# Fitting a nanobody to a DUF982 protein

A phenylalanine sits on a helix of this target, a DUF982 domain-containing protein from Phyllobacterium. Its aromatic ring is the most distinctive feature of a site made of helices and loops, where leucines mingle with charged side chains. Our binder is a 126-residue nanobody. Every structure and binding effect here is a computed prediction; nothing has been measured.

Target sequence: MQQRLLFQSVTITIDASGTTKNVDSVGEAALWLFEQSAVLDGEKFKLAKQACLDALDGKNTCTECRDAFIEAVKGAHVYVDERRL

Starting nanobody: QVQLVESGGGLVQAGDSLRLSCAASGRTSSITFAAWFRQAPGKEREFVAAILMSSGQTYYADSVRGRFTISKDNAKNTVNLRMNSLKSEDTAIYYCAAIVRFYDPSSGRYVPDSYWGQGTQVTVSS

Predicted complex (target, then binder):
């Protein structure tokens, strides 16, 4: 079974040169969060990983996953404010 | 696209070990994340374990940490779940899932999808 779990885009920086990436799905958010596990830690990071797993499982909404993801990327200082785009 | 088929389920006794396999076919080089979920009768499906394909980094639910091991076998295109010290509460249908990213040249973006297998039954009698 194929599922698309989309949400309103969140822009983050992905390297030291300032390259950005738009994250607009639970799948993309999960990939970023799990890939960062060797470098990033903390309560909001753990909560965001769980929110993404819960959304894949249908226990969470995509919006709840997006909100938790935003908190994690703000804590990691890679969040790009949409108003400045 | 990607197709996932689970195997290795069965009836075992408490304390036994079992190995589940998730065979992937299709554009498997695009699989970036694979996971196992399970659903016991009358309960919601729950996360069990996950692996990032690029690094091999693993993640486990607290209820299975130390007992279950997720791994990948790139030669066979499988993701495996070795389950040790099985308990009756591990009885469930086990589902394999994957996150896949395809580059779409017409939109200039990666298209993220999730795929699910049909499940394999594990029954642990006490």
């Amino acid at each position: 079974m194929q599922q698309r779990l989309l949400f309103q885009s969140v822009t983050i920086t992905i390297d030291a040169s300032g390259t950005t990436k738009n994250v607009d799905s639970v799948g993309e958010a999960a990939l970023w969060l799990f890939e960062q596990s060797a470098v990033l830690d903390g309560e909001k990071f753990k909560l965001a990983k769980q929110a993404c797993l819960d959304a894949l499982d249908g226990k969470n909404t995509c919006t709840e996953c997006r909100d938790a993801f935003i908190e994690a990327v703000k804590g990691a200082h890679v969040y790009v404010d949409e108003r400045r785009l | 696209q990607v197709q996932l088929v689970e195997s290795g389920g069965g009836l075992v006794q408490a304390g036994d070990s079992l190995r589940l396999s998730c065979a992937a076919s299709g554009r498997t080089s695009s699989i970036t994340f694979a996971a196992w979920f399970r659903q016991a009768p009358g309960k919601e499906r729950e996360f069990v374990a996950a692996i990032l394909m690029s690094s091999g980094q693993t993640y486990y639910a607290d209820s299975v940490r130390g007992r279950f091991t997720i791994s990948k076998d790139n030669a066979k295109n499988t993701v495996n779940l070795r389950m040790n010290s099985l308990k009756s509460e591990d009885t469930a249908i086990y589902y394999c899932a994957a996150i896949v990213r395809f580059y779409d040249p017409s939109s200039g973006r990666y298209v993220p999808d999730s795929y699910w297998g049909q499940g394999t039954q594990v029954t642990v009698s006490s």

Residues are numbered sequentially along each chain, not by an antibody scheme. Each variant is made from, and compared with, the parent sequence, meaning the best design up to that point. At the outset, the nanobody has no reliably predicted position on the target.

## The three CDR loops

The first variant, F33Y+S54G, adds a hydroxyl to a ring in CDR1 and removes a small side chain from CDR2. Neither original residue has a known partner. Predicted affinity for the target is lower than the parent's. The variant has no dependable placement either, so contacts cannot explain the drop.

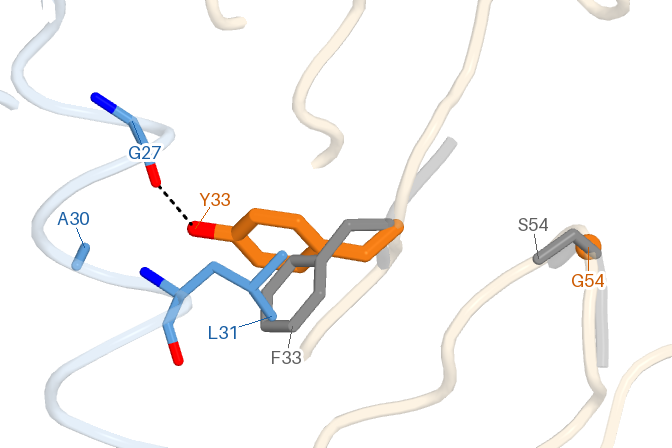
F33Y+S54G near target G27, A30 and L31, with the old binder laid onto the new pose; in the close-ups, old side chains are gray, new ones orange and target residues blue. Dashes in these pictures mark polar contacts in a single prediction; the text goes by what most predictions agree on, which may be fewer bonds.

F33Y+Y110I pairs the same CDR1 mutation with a ring-to-isoleucine swap in CDR3, again at positions without established contacts. Following these mutations, modelled binding is reduced, and the pose stays uncertain. The shared F33Y is a suspect, but it is never tested alone.

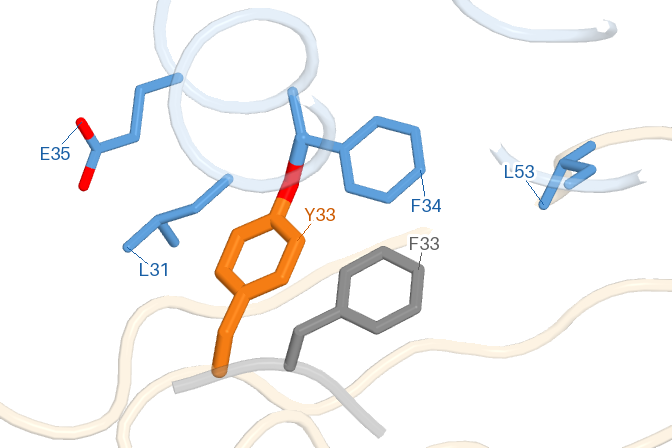
F33Y with target L31, F34, E35 and L53.

S114R replaces a CDR3 serine, whose partners are unknown, with a long, positively charged arginine. The prediction suggests essentially unchanged binding. The complex remains unresolved, and the parent stays.

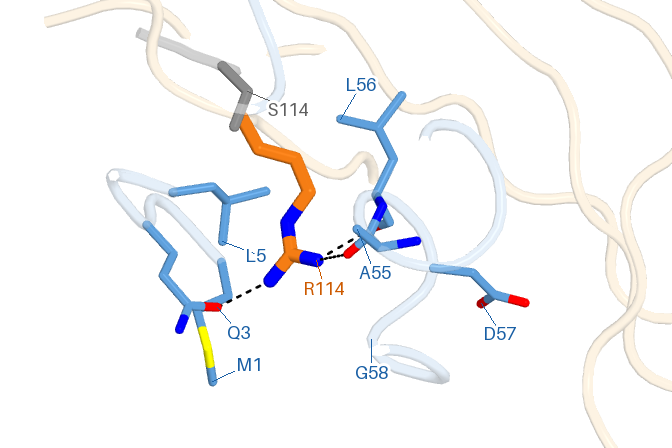
S114R with target M1, Q3, L5, A55, L56, D57 and G58.

Next comes L52I+Y59F, which reshapes one CDR2 side chain and strips the hydroxyl from another, neither with a defined contact. Predicted binding holds about level. These conservative changes do not settle the pose and are not kept.

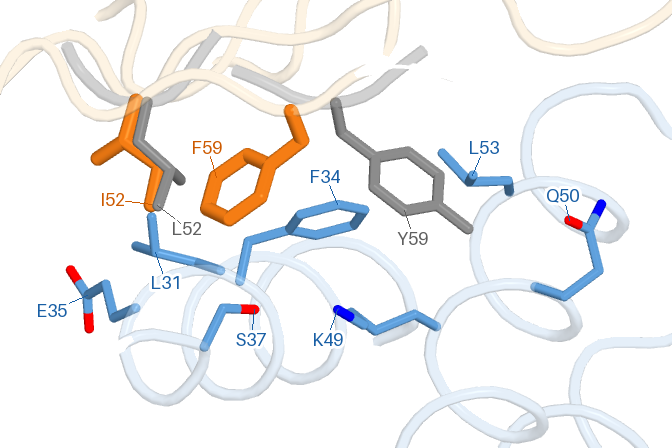
L52I+Y59F with target L31, F34, E35, S37, K49, Q50 and L53.

## Around target F34

Y59L removes the ring from that same unplaced CDR2 tyrosine. Were the binder to take it on, the expected result would be an improvement in binding. A credible complex now appears, with binder L59 resting against target F34. Leucine is hydrophobic but smaller than tyrosine or phenylalanine, and it may fit beside the target's ring more easily. Y59L joins the parent sequence.

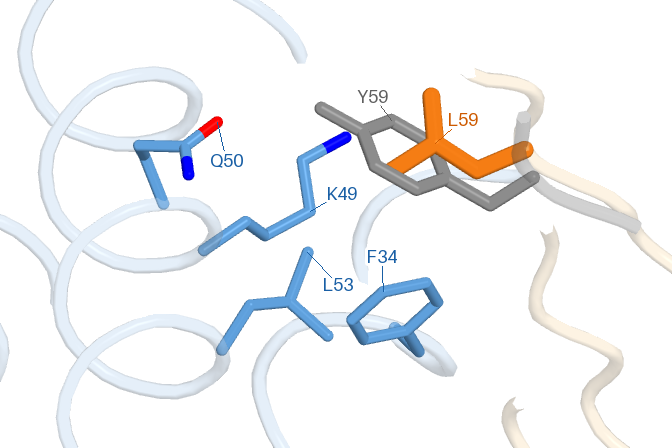
Y59L with target F34, K49, Q50 and L53.

T32E+A50L changes a CDR1 threonine that just grazes target L31 and a CDR2 alanine that lies against target F34. Computed affinity is far lower than the parent's, and the binder no longer docks convincingly. Leucine may overfill the alanine's space, or glutamate may put a charge too near a hydrophobic surface. The pair cannot tell us which.

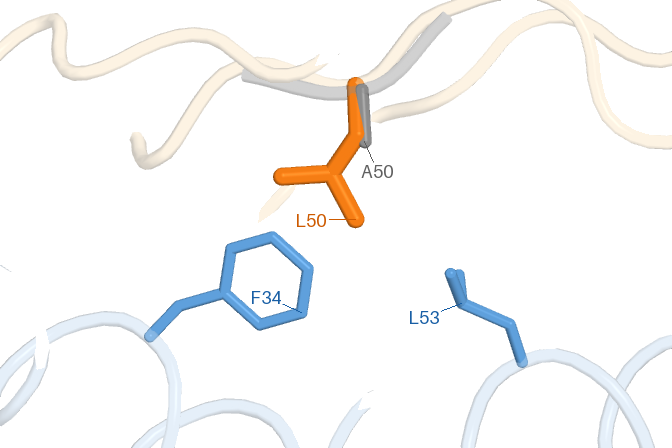
A50L with target F34 and L53, the variant laid onto the earlier design's pose.

## The helix from target G27 to S37

In Q57E+P112Y, the outgoing CDR2 glutamine touches target S37 and the outgoing CDR3 proline touches target E28. Following the two mutations, predicted binding is greatly enhanced. Binder E57 still meets S37, while Y112 spreads across target G27, E28 and L31. Elsewhere, binder T32 settles against target L31, F37 against target L56 and V111 against target R4.

Replacing a rigid proline may let CDR3 seat itself better, although the glutamate could contribute too. Both mutations are carried forward.

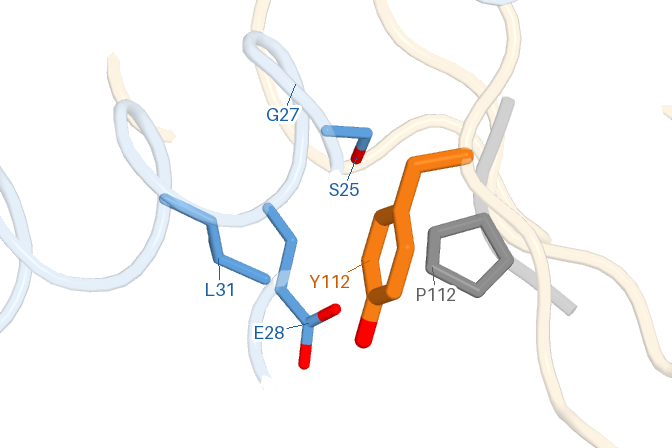
P112Y with target S25, G27, E28 and L31.

## The target's N-terminal loop and helical face

F33L+S114T alters two separate regions. Binder F33 contacts target F34 and L53. Binder S114 hydrogen-bonds to the backbone of target Q3 through both its own backbone and its hydroxyl. The calculation suggests much poorer binding.

L33 reaches F34 but not L53. T114 keeps the backbone pairing and touches target L56, but loses the side-chain bond. Binder E57 gains a hydrogen bond to target S37, yet binder F37 and W116 leave target L56, and binder D113 no longer nestles against target R4. A smaller hydrophobe and an extra methyl group may together shift the whole fit.

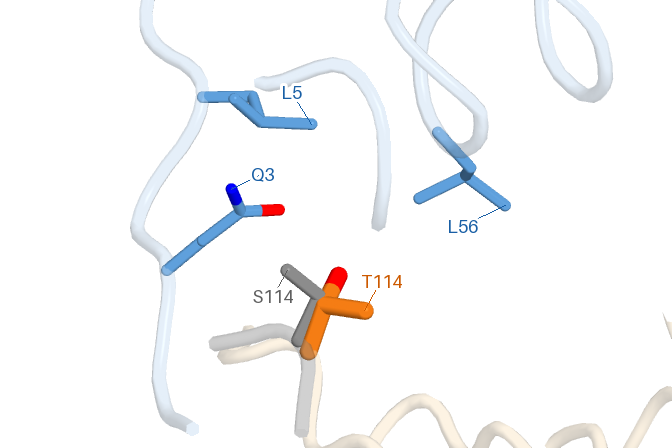
S114T with target Q3, L5 and L56.

E57S+D113T removes two of the binder's negative charges. E57 lies against target S37, while D113 in CDR3 touches target Q2 and R4, hydrogen-bonding to the first and forming a salt bridge with the second. Modelled binding worsens sharply, and no trustworthy pose remains. Threonine cannot form that salt bridge, a plausible cause, though this variant does not separate the two mutations.

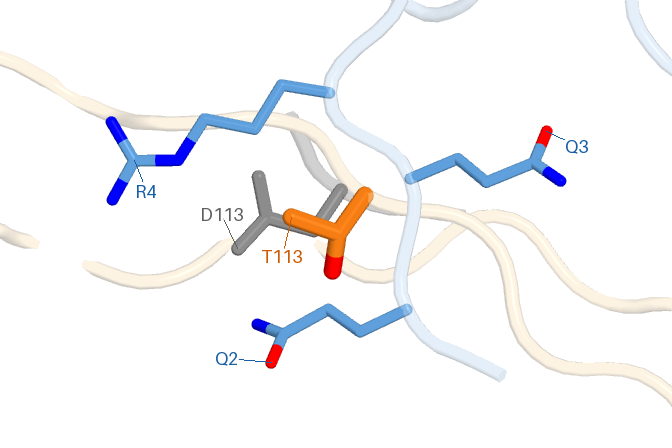
D113T with target Q2, Q3 and R4.

L52Q+I99L changes two hydrophobic contacts: binder L52 covers target F34 and E35, and binder I99 sits over target G27. Were the binder to adopt both, the predicted result would be a large loss of binding. Its placement becomes uncertain. A polar amide may be a poor neighbour for F34, and leucine's different branching may not suit the close approach that a glycine allows.

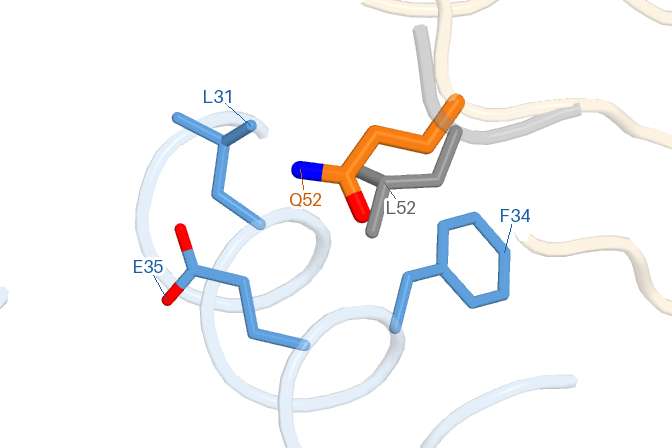
L52Q with target L31, F34 and E35.

L59V+D113G shortens the leucine beside target F34 and deletes the side chain that engages target Q2 and R4. Expected affinity is far below the parent's, with no clear binding position. Valine may fall short of the ring, while glycine gives up the charge and makes the loop more flexible. Either could be costly.

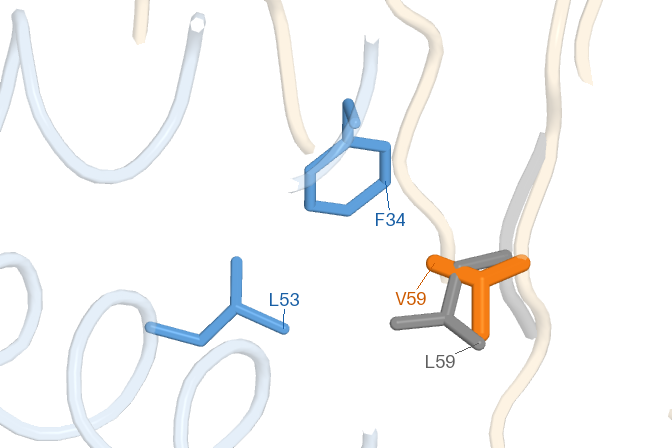
L59V with target F34 and L53, the variant laid onto the earlier design's pose.

## Opposite target Q2 and R4

D113T on its own tests the aspartate that bonds to target Q2 and R4. Following this single mutation, computed binding is greatly reduced, and the complex cannot be placed with confidence. So D113T is enough to do the damage seen with E57S+D113T, and the effect of E57S stays unknown. A neutral hydroxyl is apparently no substitute for a carboxylate opposite the arginine.

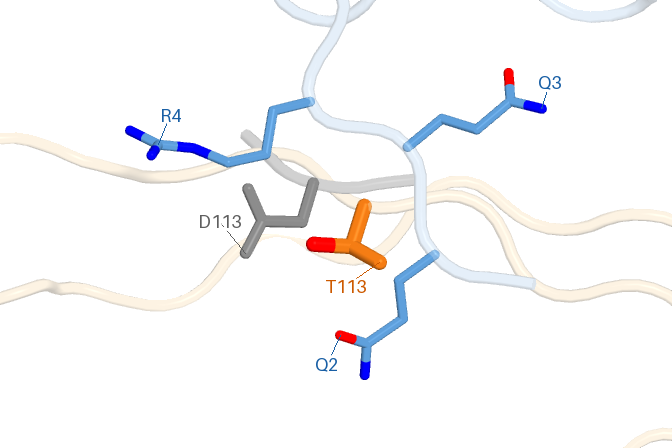
D113T alone, with target Q2, Q3 and R4.

D113E keeps the charge facing target Q2 and R4 but lengthens the side chain by one carbon. The modelling suggests poorer binding, though the drop is smaller than with threonine. E113 retains both the hydrogen bond and the salt bridge and also touches target Q3, so the contacts do not account for the loss. Perhaps the longer, more flexible chain costs more to hold in place.

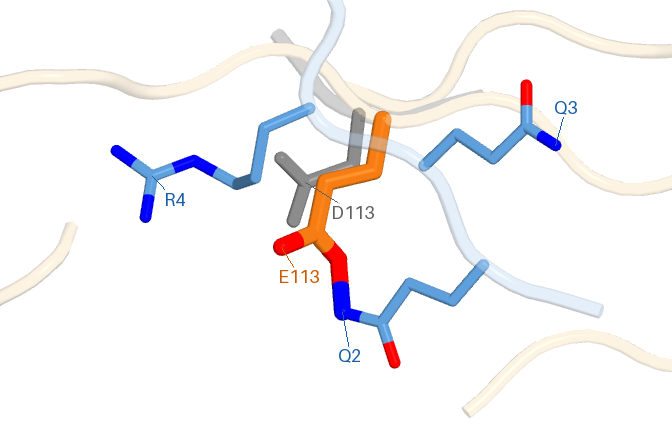
D113E with target Q2, Q3 and R4.

## CDR3 and CDR1 along the helix

D104E+Y112T makes two changes in CDR3. Binder D104 has no consistent target partner, and Y112 covers target G27, E28 and L31. Predicted binding improves greatly.

E104 forms a salt bridge with target R4. T112 gives up L31, stays against G27 and E28, and hydrogen-bonds to target S25. Binder R101 gains a salt bridge with target E28, while D113 loses some close contact with R4 but keeps its own salt bridge there.

Glutamate's extra length probably brings the arginine within reach, and the smaller threonine may make room for R101. The credit belongs to the pair, and both mutations enter the parent sequence.

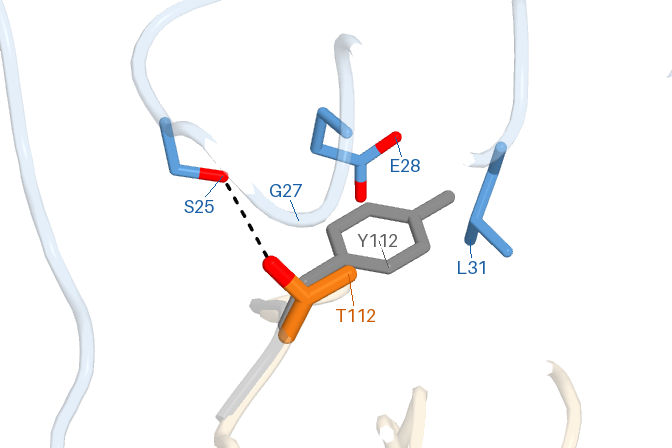
Y112T with target S25, G27, E28 and L31.

F33D puts a small acid in place of the binder ring that meets target F34 and L53. Were the binder to carry it, the expected result would be a severe loss of binding. The pose is no longer well defined. Aspartate probably covers too little of this hydrophobic patch, and burying its charge would mean shedding water with little in return.

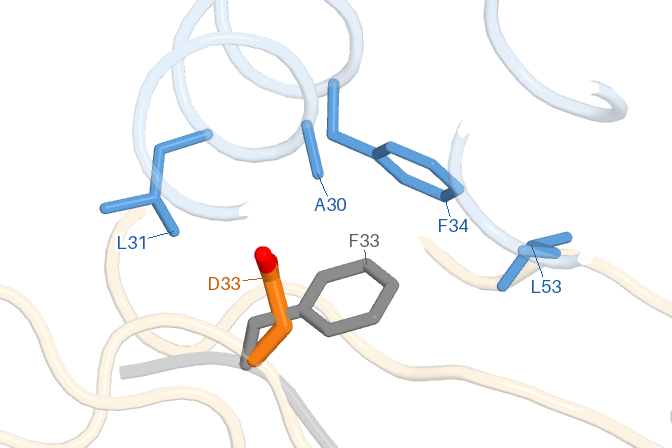
F33D with target A30, L31, F34 and L53, the variant laid onto the earlier design's pose.

T32V+T112D replaces two binder threonines. T32 only brushes target L31, whereas T112 bonds to target S25 and lies against G27 and E28. Modelled affinity is far lower than the parent's, and the binder has no settled position. An aspartate next to target E28 may be repelled, but a contribution from the valine cannot be excluded.

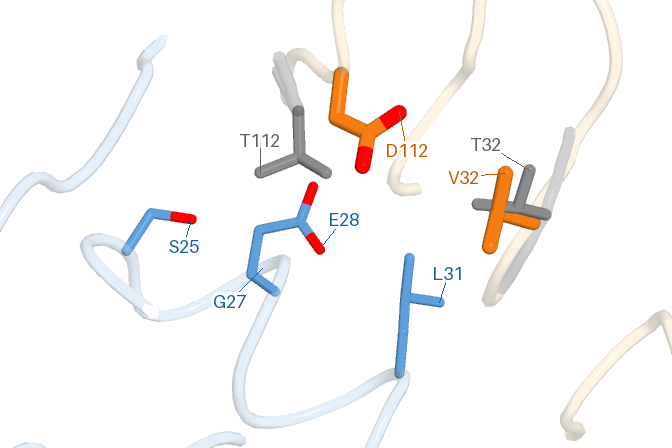
T32V+T112D with target S25, G27, E28 and L31, the variant laid onto the earlier design's pose.

T112H+D113N changes neighbours in CDR3: the threonine at target S25, G27 and E28, and the aspartate at target Q2 and R4. Following these mutations, predicted binding is strongly reduced.

H112 touches target E28 and L31 but loses S25 and G27. N113 still touches Q2, without the hydrogen bond, and offers R4 a hydrogen bond instead of a salt bridge. Binder R101 also loses its salt bridge with target E28. Giving up two charge pairs is a likely reason, though the blame cannot be divided between the mutations.

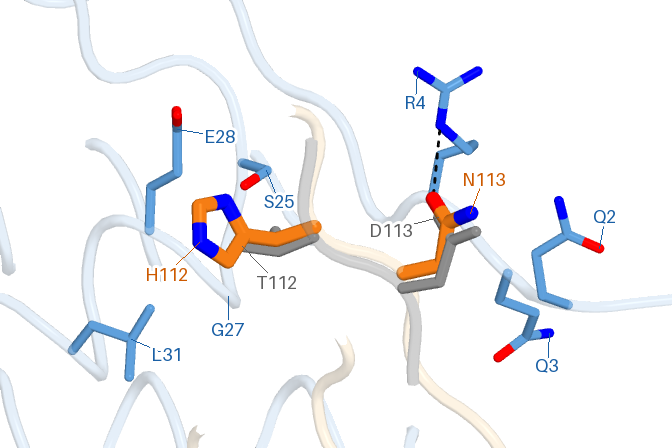
T112H+D113N with target Q2, Q3, R4, S25, G27, E28 and L31.

## What this target wants from a binder

The best design overall carries Q57E+Y59L+D104E+P112T, with position 112 reaching threonine by way of tyrosine. It has a confidently modelled interface and is predicted to bind far better than the starting nanobody.

Final nanobody: QVQLVESGGGLVQAGDSLRLSCAASGRTSSITFAAWFRQAPGKEREFVAAILMSSGETLYADSVRGRFTISKDNAKNTVNLRMNSLKSEDTAIYYCAAIVRFYEPSSGRYVTDSYWGQGTQVTVSS

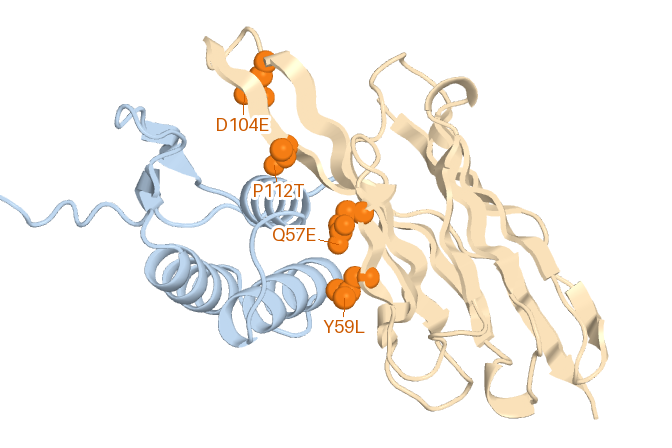
The final complex, with the target pale blue, the binder pale orange and the side chains that differ from the start shown as orange spheres.

The predictions favor a hydrophobic cluster around target F34, built from binder F33, A50, L52 and L59. The clearest evidence is for leucine over tyrosine at 59 and phenylalanine over aspartate at 33. Small A50 and nonpolar L52 look worth keeping, though they are only changed in pairs. Binder E57 borders the cluster at target S37.

In CDR3, they favor matched charges. Binder D113 and E104 both pair with target R4, while binder R101 pairs with target E28 and R109 with target D24. Side-chain length seems to matter locally: aspartate beats glutamate at 113, whereas only glutamate reaches R4 from 104. The preferred design also has small hydroxyl-bearing residues, T112 for target S25 and S114 for the backbone of target Q3, with binder I99 over target G27.

The framework contributes as well, although no variant tests it. Binder F37 and W116 lie against target L56 and D57, binder F47 meets target L53, and binder R45 forms a salt bridge with target D57.

Above all, the predictions argue against putting a charge at binder position 33 or removing the one at 113. More tentatively, they discourage extra bulk at 50, a polar residue at 52, and an acid at 112 beside target E28.